Designing a minibinder against a Prevotellaceae thioredoxin

The starting design was an 82-residue helical minibinder set against a thioredoxin from Prevotellaceae. Its structures and the direction of each change in binding were computed, and none was checked by experiment.

Target: MMNAKEINHKEFEKLVGAGSLKDFTFAGSKPAIVDFYAPWCSYCTALAPIFEELAGKYGQVADFYKADIEASPELESKFNIRTIPTLLFAQAGAEPVLMLGTMNRQQLEEKIKEIFKL

Starting design: DEEAEKVLEEEPEDPDKLENRVRFRRKVIRQLQKEMEEYERKGKDERVRKRIIRILRRILRKVSKKHAFLRQHAEQLLEELQ

Two binder helices formed the interface. On helix 2, Leu18 and Val22 lay against the target's Pro73, Arg21, Arg25 and Arg26 made salt bridges to the target's Glu70 and Glu76, and Ile29 touched the target's Trp40. On helix 4, Phe69 sat among target residues Trp40, Ile69, Glu76 and Ile81 through Ile84. Nearby, the binder's Ala68, Gln72, His73 and Gln76 met the target's Arg82, Thr83, Trp40 and Tyr43, respectively.

Every edit below is in the binder, and each mutant was built on and compared with the baseline, the best design up to that point.

Mutant 1. Ile29Gly + Ala68Val + His73Gly + Glu79Asp was far less likely to bind, by the model. No reliable pose emerged. The glycines removed side chains that had rested on the target's Trp40, and glycine also tends to destabilize helices. Either effect could have mattered, although the other edits cannot be excluded.

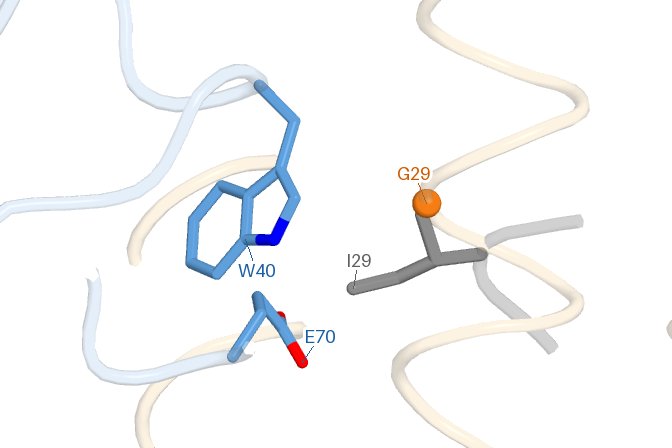
Ile29Gly near the target's Trp40 and Glu70, with the old side chain in gray, the new in orange and target residues in blue. These views use one predicted model apiece and draw its polar contacts as dashes; only those that persist from model to model count as bonds in the text.

Mutant 2. Leu18Phe underperformed in silico. The ring kept leucine's contacts with the target's Pro73 and Ser77 and reached Glu76 too. However, the binder's Arg21 lost its salt bridge to Glu76, and its Val22 left Pro73, suggesting that the added bulk displaced its neighbors.

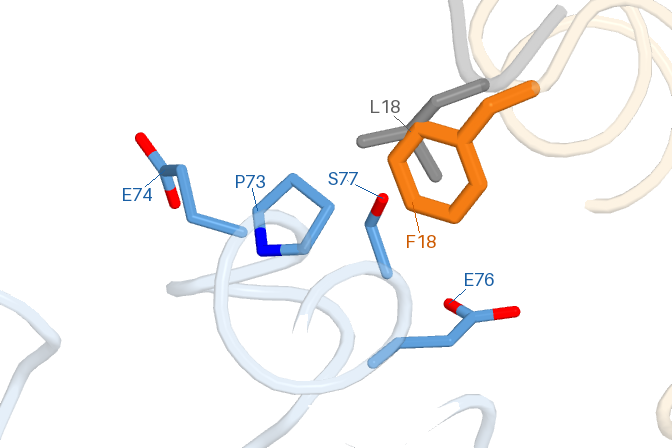
Leu18Phe beside the target's Pro73, Glu74, Glu76 and Ser77.

Mutant 3. His73Phe was favored by the calculation and became the baseline. Both rings lay against the target's Trp40, but the less polar phenylalanine probably suited the indole better. The binder's Gln72 also reached Trp40, its Arg25 settled against the target's Glu70, and its Glu79 gained a hydrogen bond to the target's Tyr43.

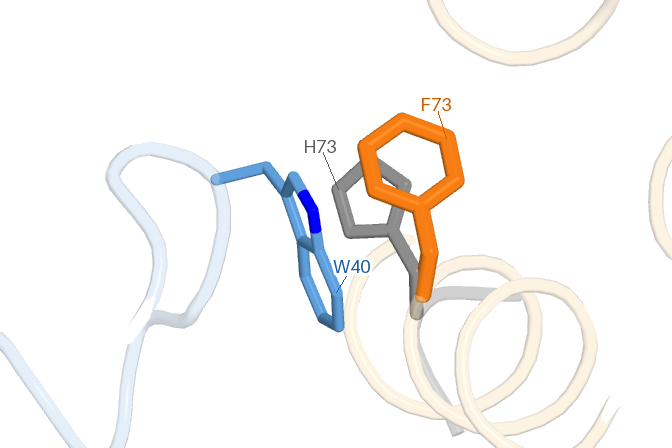
His73Phe against the target's Trp40.

Mutant 4. Ala68Glu + Phe73Val underperformed badly in silico. Glu68 touched the target's Arg82 without forming a salt bridge, and Val73 still met the target's Trp40, presumably covering less of it. Across the interface, helix 2 lost contacts with the target's Pro73 and the bridge from binder Arg21 to target Glu76. Neither edit was isolated.

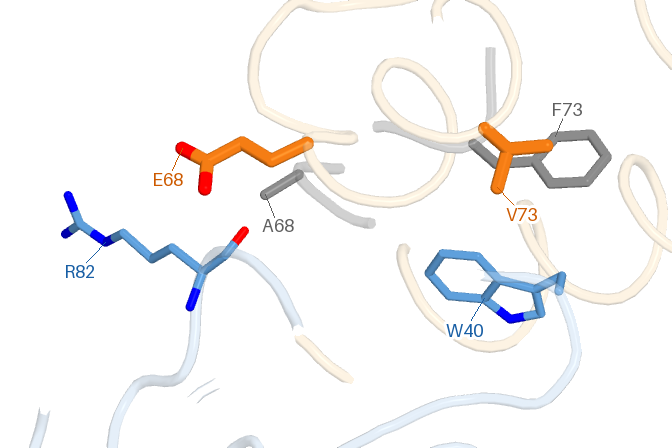
Ala68Glu + Phe73Val with the target's Arg82 and Trp40.

Mutant 5. Arg26Tyr + Phe73Tyr was strongly disfavored by the calculation, which found no dependable placement for the binder. The first edit removed a charge paired with the target's Glu70, and the second added a hydroxyl to the ring beside the target's Trp40. Which mattered more remained unclear.

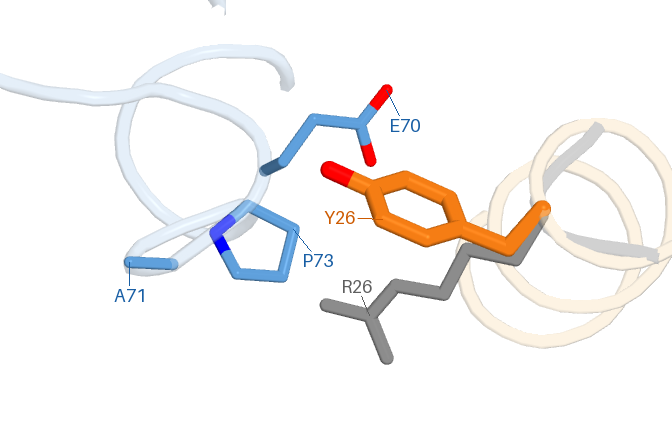
Arg26Tyr, laid onto the baseline's pose, near the target's Glu70, Ala71 and Pro73.

Mutant 6. With Ile29Leu + Gln72Val, the model judged binding much less likely. Leu29 retained contact with the target's Trp40. Val72 still touched the target's Trp40 and Thr83, but lacked the amide with which glutamine had bonded to the target's backbone at Ile84. That lost hydrogen bond was a plausible cause, though unproven.

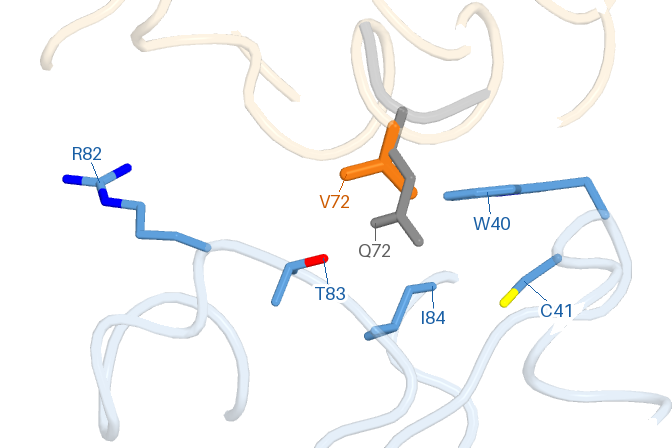
Gln72Val among the target's Trp40, Cys41, Arg82, Thr83 and Ile84.

Mutant 7. Arg21Glu underperformed by a wide margin in silico. Arginine had formed a salt bridge with the target's Glu76, whereas glutamate placed a like charge next to it. The binder's Leu18 also lost touch with Glu76. Turning attraction into repulsion most likely explained the drop.

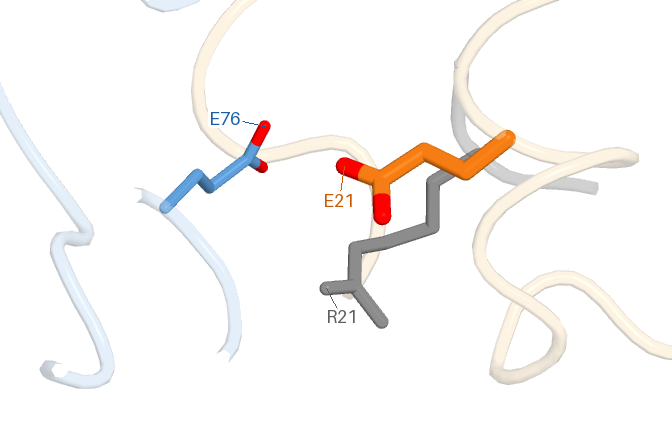
Arg21Glu facing the target's Glu76.

Mutant 8. Leu18Gly was heavily disfavored by the calculation. Leucine had covered the target's Pro73, Glu76 and Ser77, while glycine made no lasting contact and may have loosened the helix. Together with the phenylalanine result, this suggested that the site suited a medium-sized side chain.

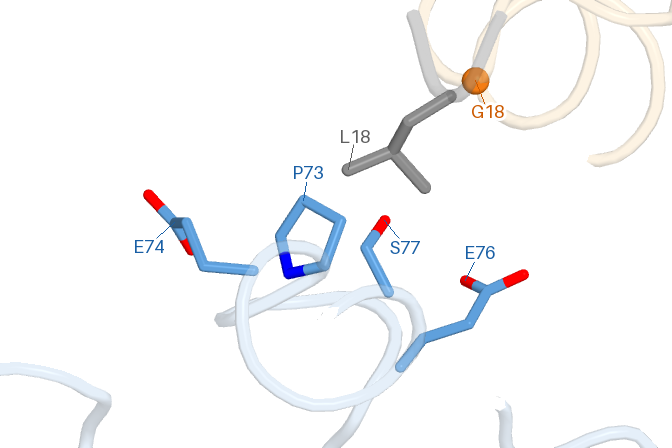
Leu18Gly beside the target's Pro73, Glu74, Glu76 and Ser77.

Mutant 9. Val22Tyr + Phe69Glu + Phe73Tyr + Glu79Pro was much less likely to bind, by the model, and its pose was uncertain. Glu69 would have put a negative charge in a largely nonpolar pocket bordered by the target's Glu76. Pro79 removed the hydrogen bond to the target's Tyr43 and could have distorted helix 4. Blame could not be divided among these edits and the tyrosines.

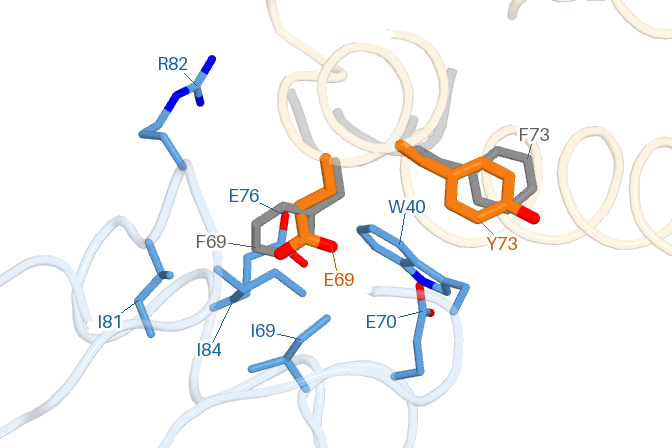
Phe69Glu + Phe73Tyr, laid onto the baseline's pose, near the target's Trp40, Ile69, Glu76 and Ile84.

Mutant 10. Ala68Phe + Phe69Leu outperformed the baseline in silico and replaced it. Phe68 rested on the target's Arg82, as alanine had. Leu69 kept the target's Trp40, Ile69, Glu76, Thr83 and Ile84 but gave up Ile81 and Arg82. Leucine may have fitted the pocket more comfortably, or the new ring may have helped; the contacts did not settle it.

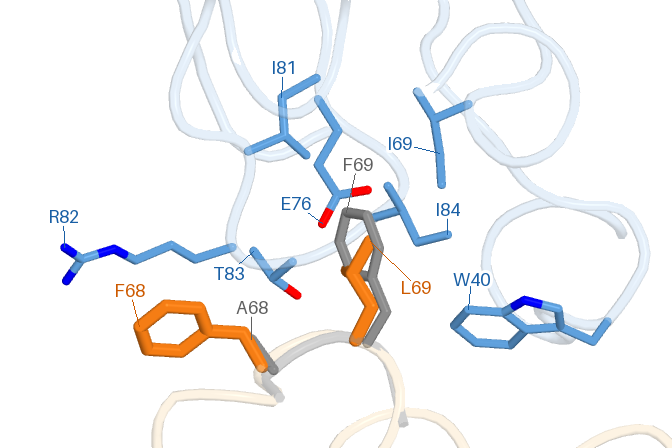
Ala68Phe + Phe69Leu with the target's Trp40, Ile69, Glu76 and Ile81 through Ile84.

Mutant 11. The calculation disfavored Gln76Tyr + Glu80Asp. Tyr76 stayed against the target's Tyr43 but lost glutamine's hydrogen bonds to the side chain and backbone of the target's Ser42. Polar links to the target's Glu76, Thr83 and Tyr43 disappeared elsewhere. Binder position 80 made no steady contact either way, so the tyrosine was the likelier cause.

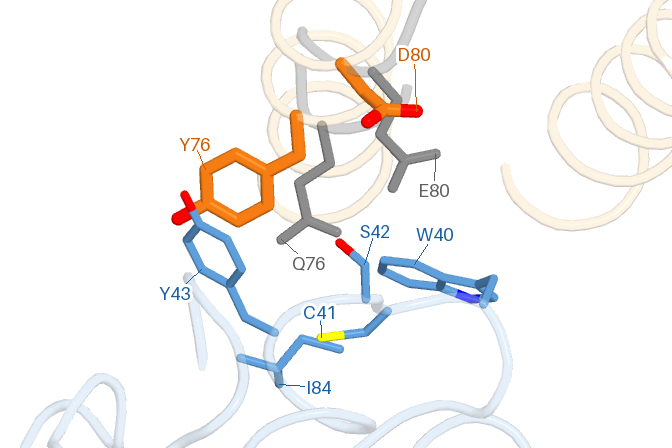
Gln76Tyr + Glu80Asp, with the target's Trp40, Cys41, Ser42, Tyr43 and Ile84.

Mutant 12. Leu18Arg + Leu69Val + Gln76Arg + Glu80Ala underperformed in silico. Arg18 gained a hydrogen bond to the target's Ser77, and Arg76 traded the target's Ser42 for the backbone of Ile84. The shorter Val69 touched the target's Arg82 but no longer reached Glu76, Thr83 or Ile84, and the binder's Arg21 lost its bridge. The new hydrogen bonds apparently did not offset these losses.

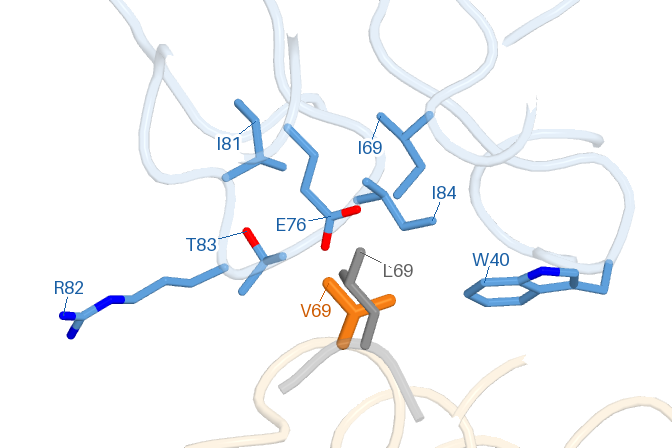
Leu69Val among the target's Trp40, Ile69, Glu76 and Ile81 through Ile84.

Mutant 13. Glu2Asp was about as likely to bind as the baseline, by the model, and was not kept. This helix 1 position had no steady contact with the target before or after, and the edit preserved its charge.

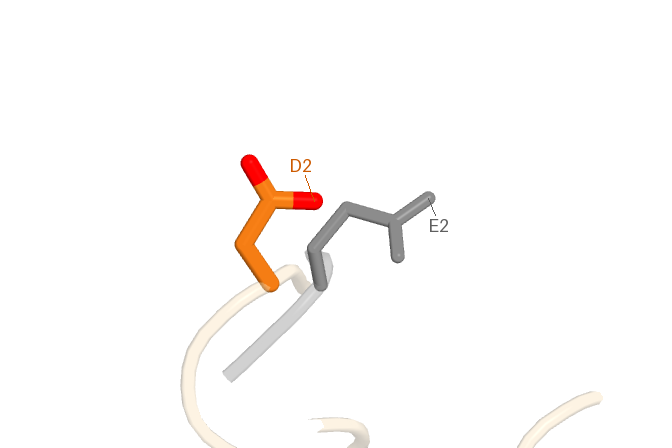
Glu2Asp, with no target residue close enough to be drawn.

Mutant 14. Arg26Ile + Ile29Trp + Phe68Asp + Phe73Val fell far below the baseline in silico, with no trustworthy pose. Isoleucine could not supply arginine's polar bonds to the target's Glu70. The edits also changed the size of side chains flanking the target's Trp40 and set an acid by its Arg82, so no single cause stood out.

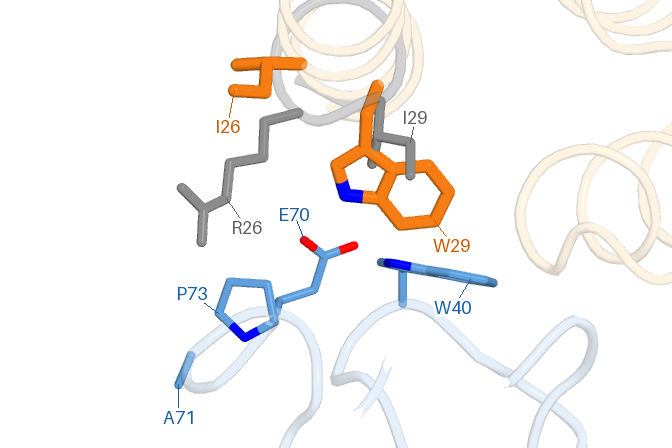
Arg26Ile + Ile29Trp, laid onto the baseline's pose, near the target's Trp40, Glu70, Ala71 and Pro73.

Mutant 15. Arg21Gln + Arg25Ile + Gln33Glu + Gln72Leu was sharply disfavored by the calculation, again without a settled pose. The arginines had paired with the target's Glu70 and Glu76, and Gln72 had bonded to the target's Thr83 and Ile84. Stripping polar anchors from both helices was probably too costly.

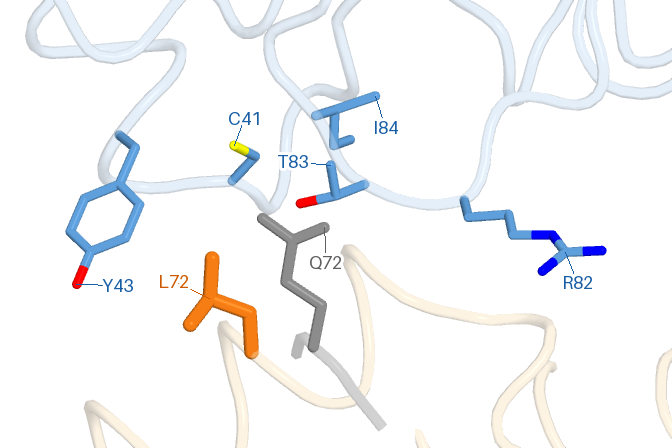
Gln72Leu, laid onto the baseline's pose, near the target's Cys41, Tyr43, Arg82, Thr83 and Ile84.

Mutant 16. The model found Arg21Lys + Ile29Phe + Leu69Ile + Phe73Lys far less likely to bind. Lys21 preserved the bridge to the target's Glu76, and Phe29 and Lys73 still touched the target's Trp40. However, Ile69 of the binder missed the target's Glu76 and Ile84, and the binder's Arg26 lost its bridge to Glu70. Altered shape in the pocket and a charge beside the indole may both have hurt.

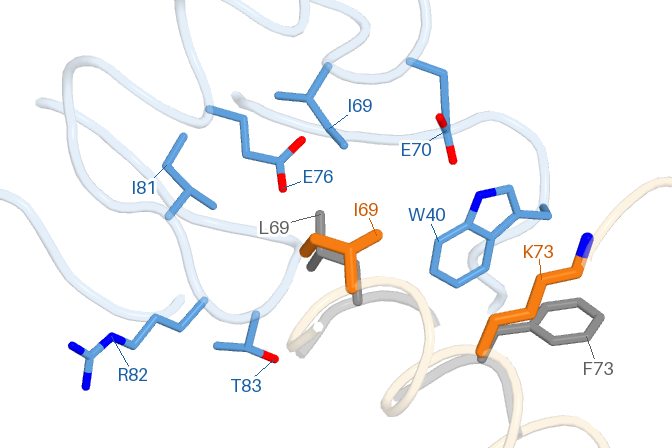
Leu69Ile + Phe73Lys with the target's Trp40, Ile69, Glu76 and Thr83.

Mutant 17. Glu11Gln + Phe68Ala performed on a par with the baseline in silico and was not carried forward. Binder position 11 stayed clear of the target, and Ala68 still touched the target's Arg82. The ring thus seemed dispensable, pointing to Phe69Leu as the likelier source of the gain in mutant 10.

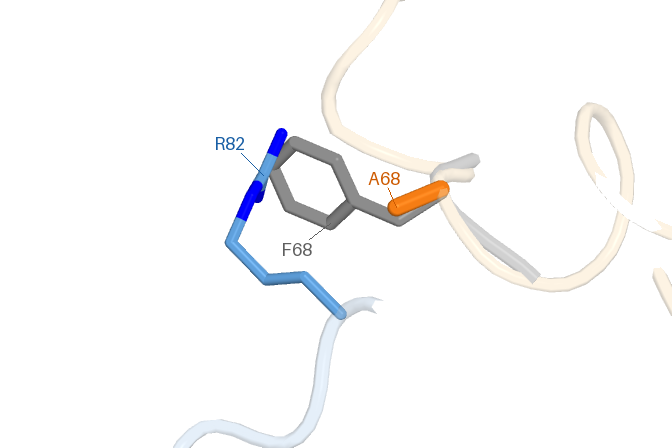
Phe68Ala beside the target's Arg82.

Mutant 18. Asp1Ser + Arg26Gln + Gln31Glu + Glu75Arg was favored by the calculation and became the baseline. Only position 26 touched the target steadily. Glutamine kept the hydrogen bond to the backbone of the target's Glu70 and replaced the salt bridge with a neutral hydrogen bond. The binder's Arg25 and Gln72 regained packing against the target's Glu70 and Trp40, respectively. Position 26 evidently did not need a charge, but the gain belonged to the edits as a group.

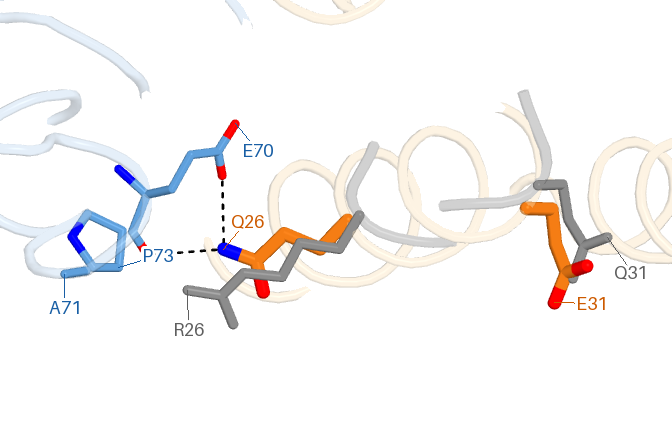
Arg26Gln + Gln31Glu, with the target's Glu70, Ala71 and Pro73.

Mutant 19. Val22Phe + Ile29Trp greatly underperformed in silico. Both rings kept the old contacts and extended them, Phe22 to the target's Glu70 and Trp29 to the target's Pro39. Yet the binder's Gln26, lying between them, lost its bond to the Glu70 backbone. The bulk may have propped helix 2 away from the target.

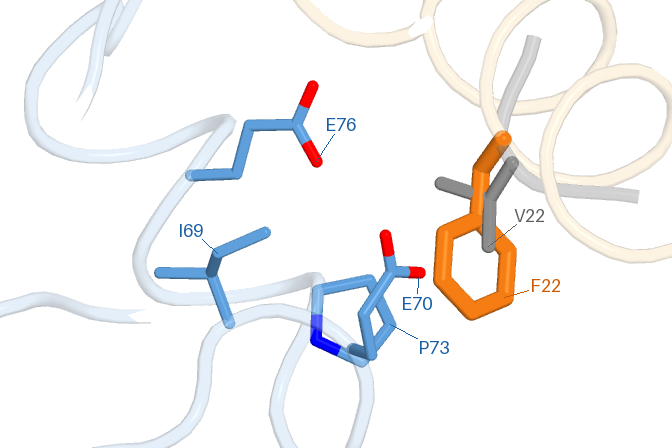
Val22Phe near the target's Ile69, Glu70, Pro73 and Glu76.

The best design overall was mutant 18, predicted with a confident interface and far more likely to bind than the start, by the model. It carried Asp1Ser + Arg26Gln + Gln31Glu + Ala68Phe + Phe69Leu + His73Phe + Glu75Arg.

Final design: SEEAEKVLEEEPEDPDKLENRVRFRQKVIRELQKEMEEYERKGKDERVRKRIIRILRRILRKVSKKHFLLRQFARQLLEELQ

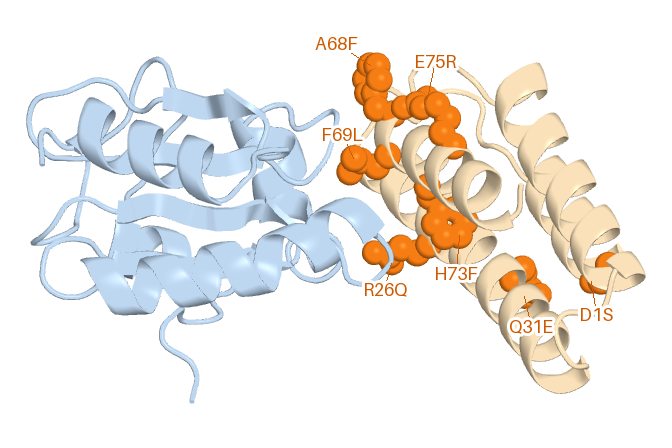
The final complex, with the target in pale blue, the binder in pale orange and side chains that differ from the start as orange spheres.

The predictions favored a nonpolar center around the target's Trp40, formed by the binder's Ile29, Leu69 and Phe73, with Leu69 also reaching the target's Ile69 and Ile84. Binder position 68 accepted either alanine or phenylalanine. Against the target's helix at Pro73 through Ser77, the modest aliphatic side chains of Leu18 and Val22 were preferred.

Around that center, the predictions favored positive charge at binder positions 21 and 25, facing the target's Glu76 and Glu70, and a hydrogen-bond donor at 26. They also favored keeping the binder's Gln72 and Gln76, whose amides bonded to the target's Thr83, Ile84 and Ser42. The clearest things to avoid were an acid at binder position 21 and either glycine or phenylalanine at 18. On weaker evidence from combined edits, the calculation also disfavored large rings at 22 and 29, valine, isoleucine or glutamate at 69, small or polar replacements for Phe73, and loss of the amides at 72 and 76.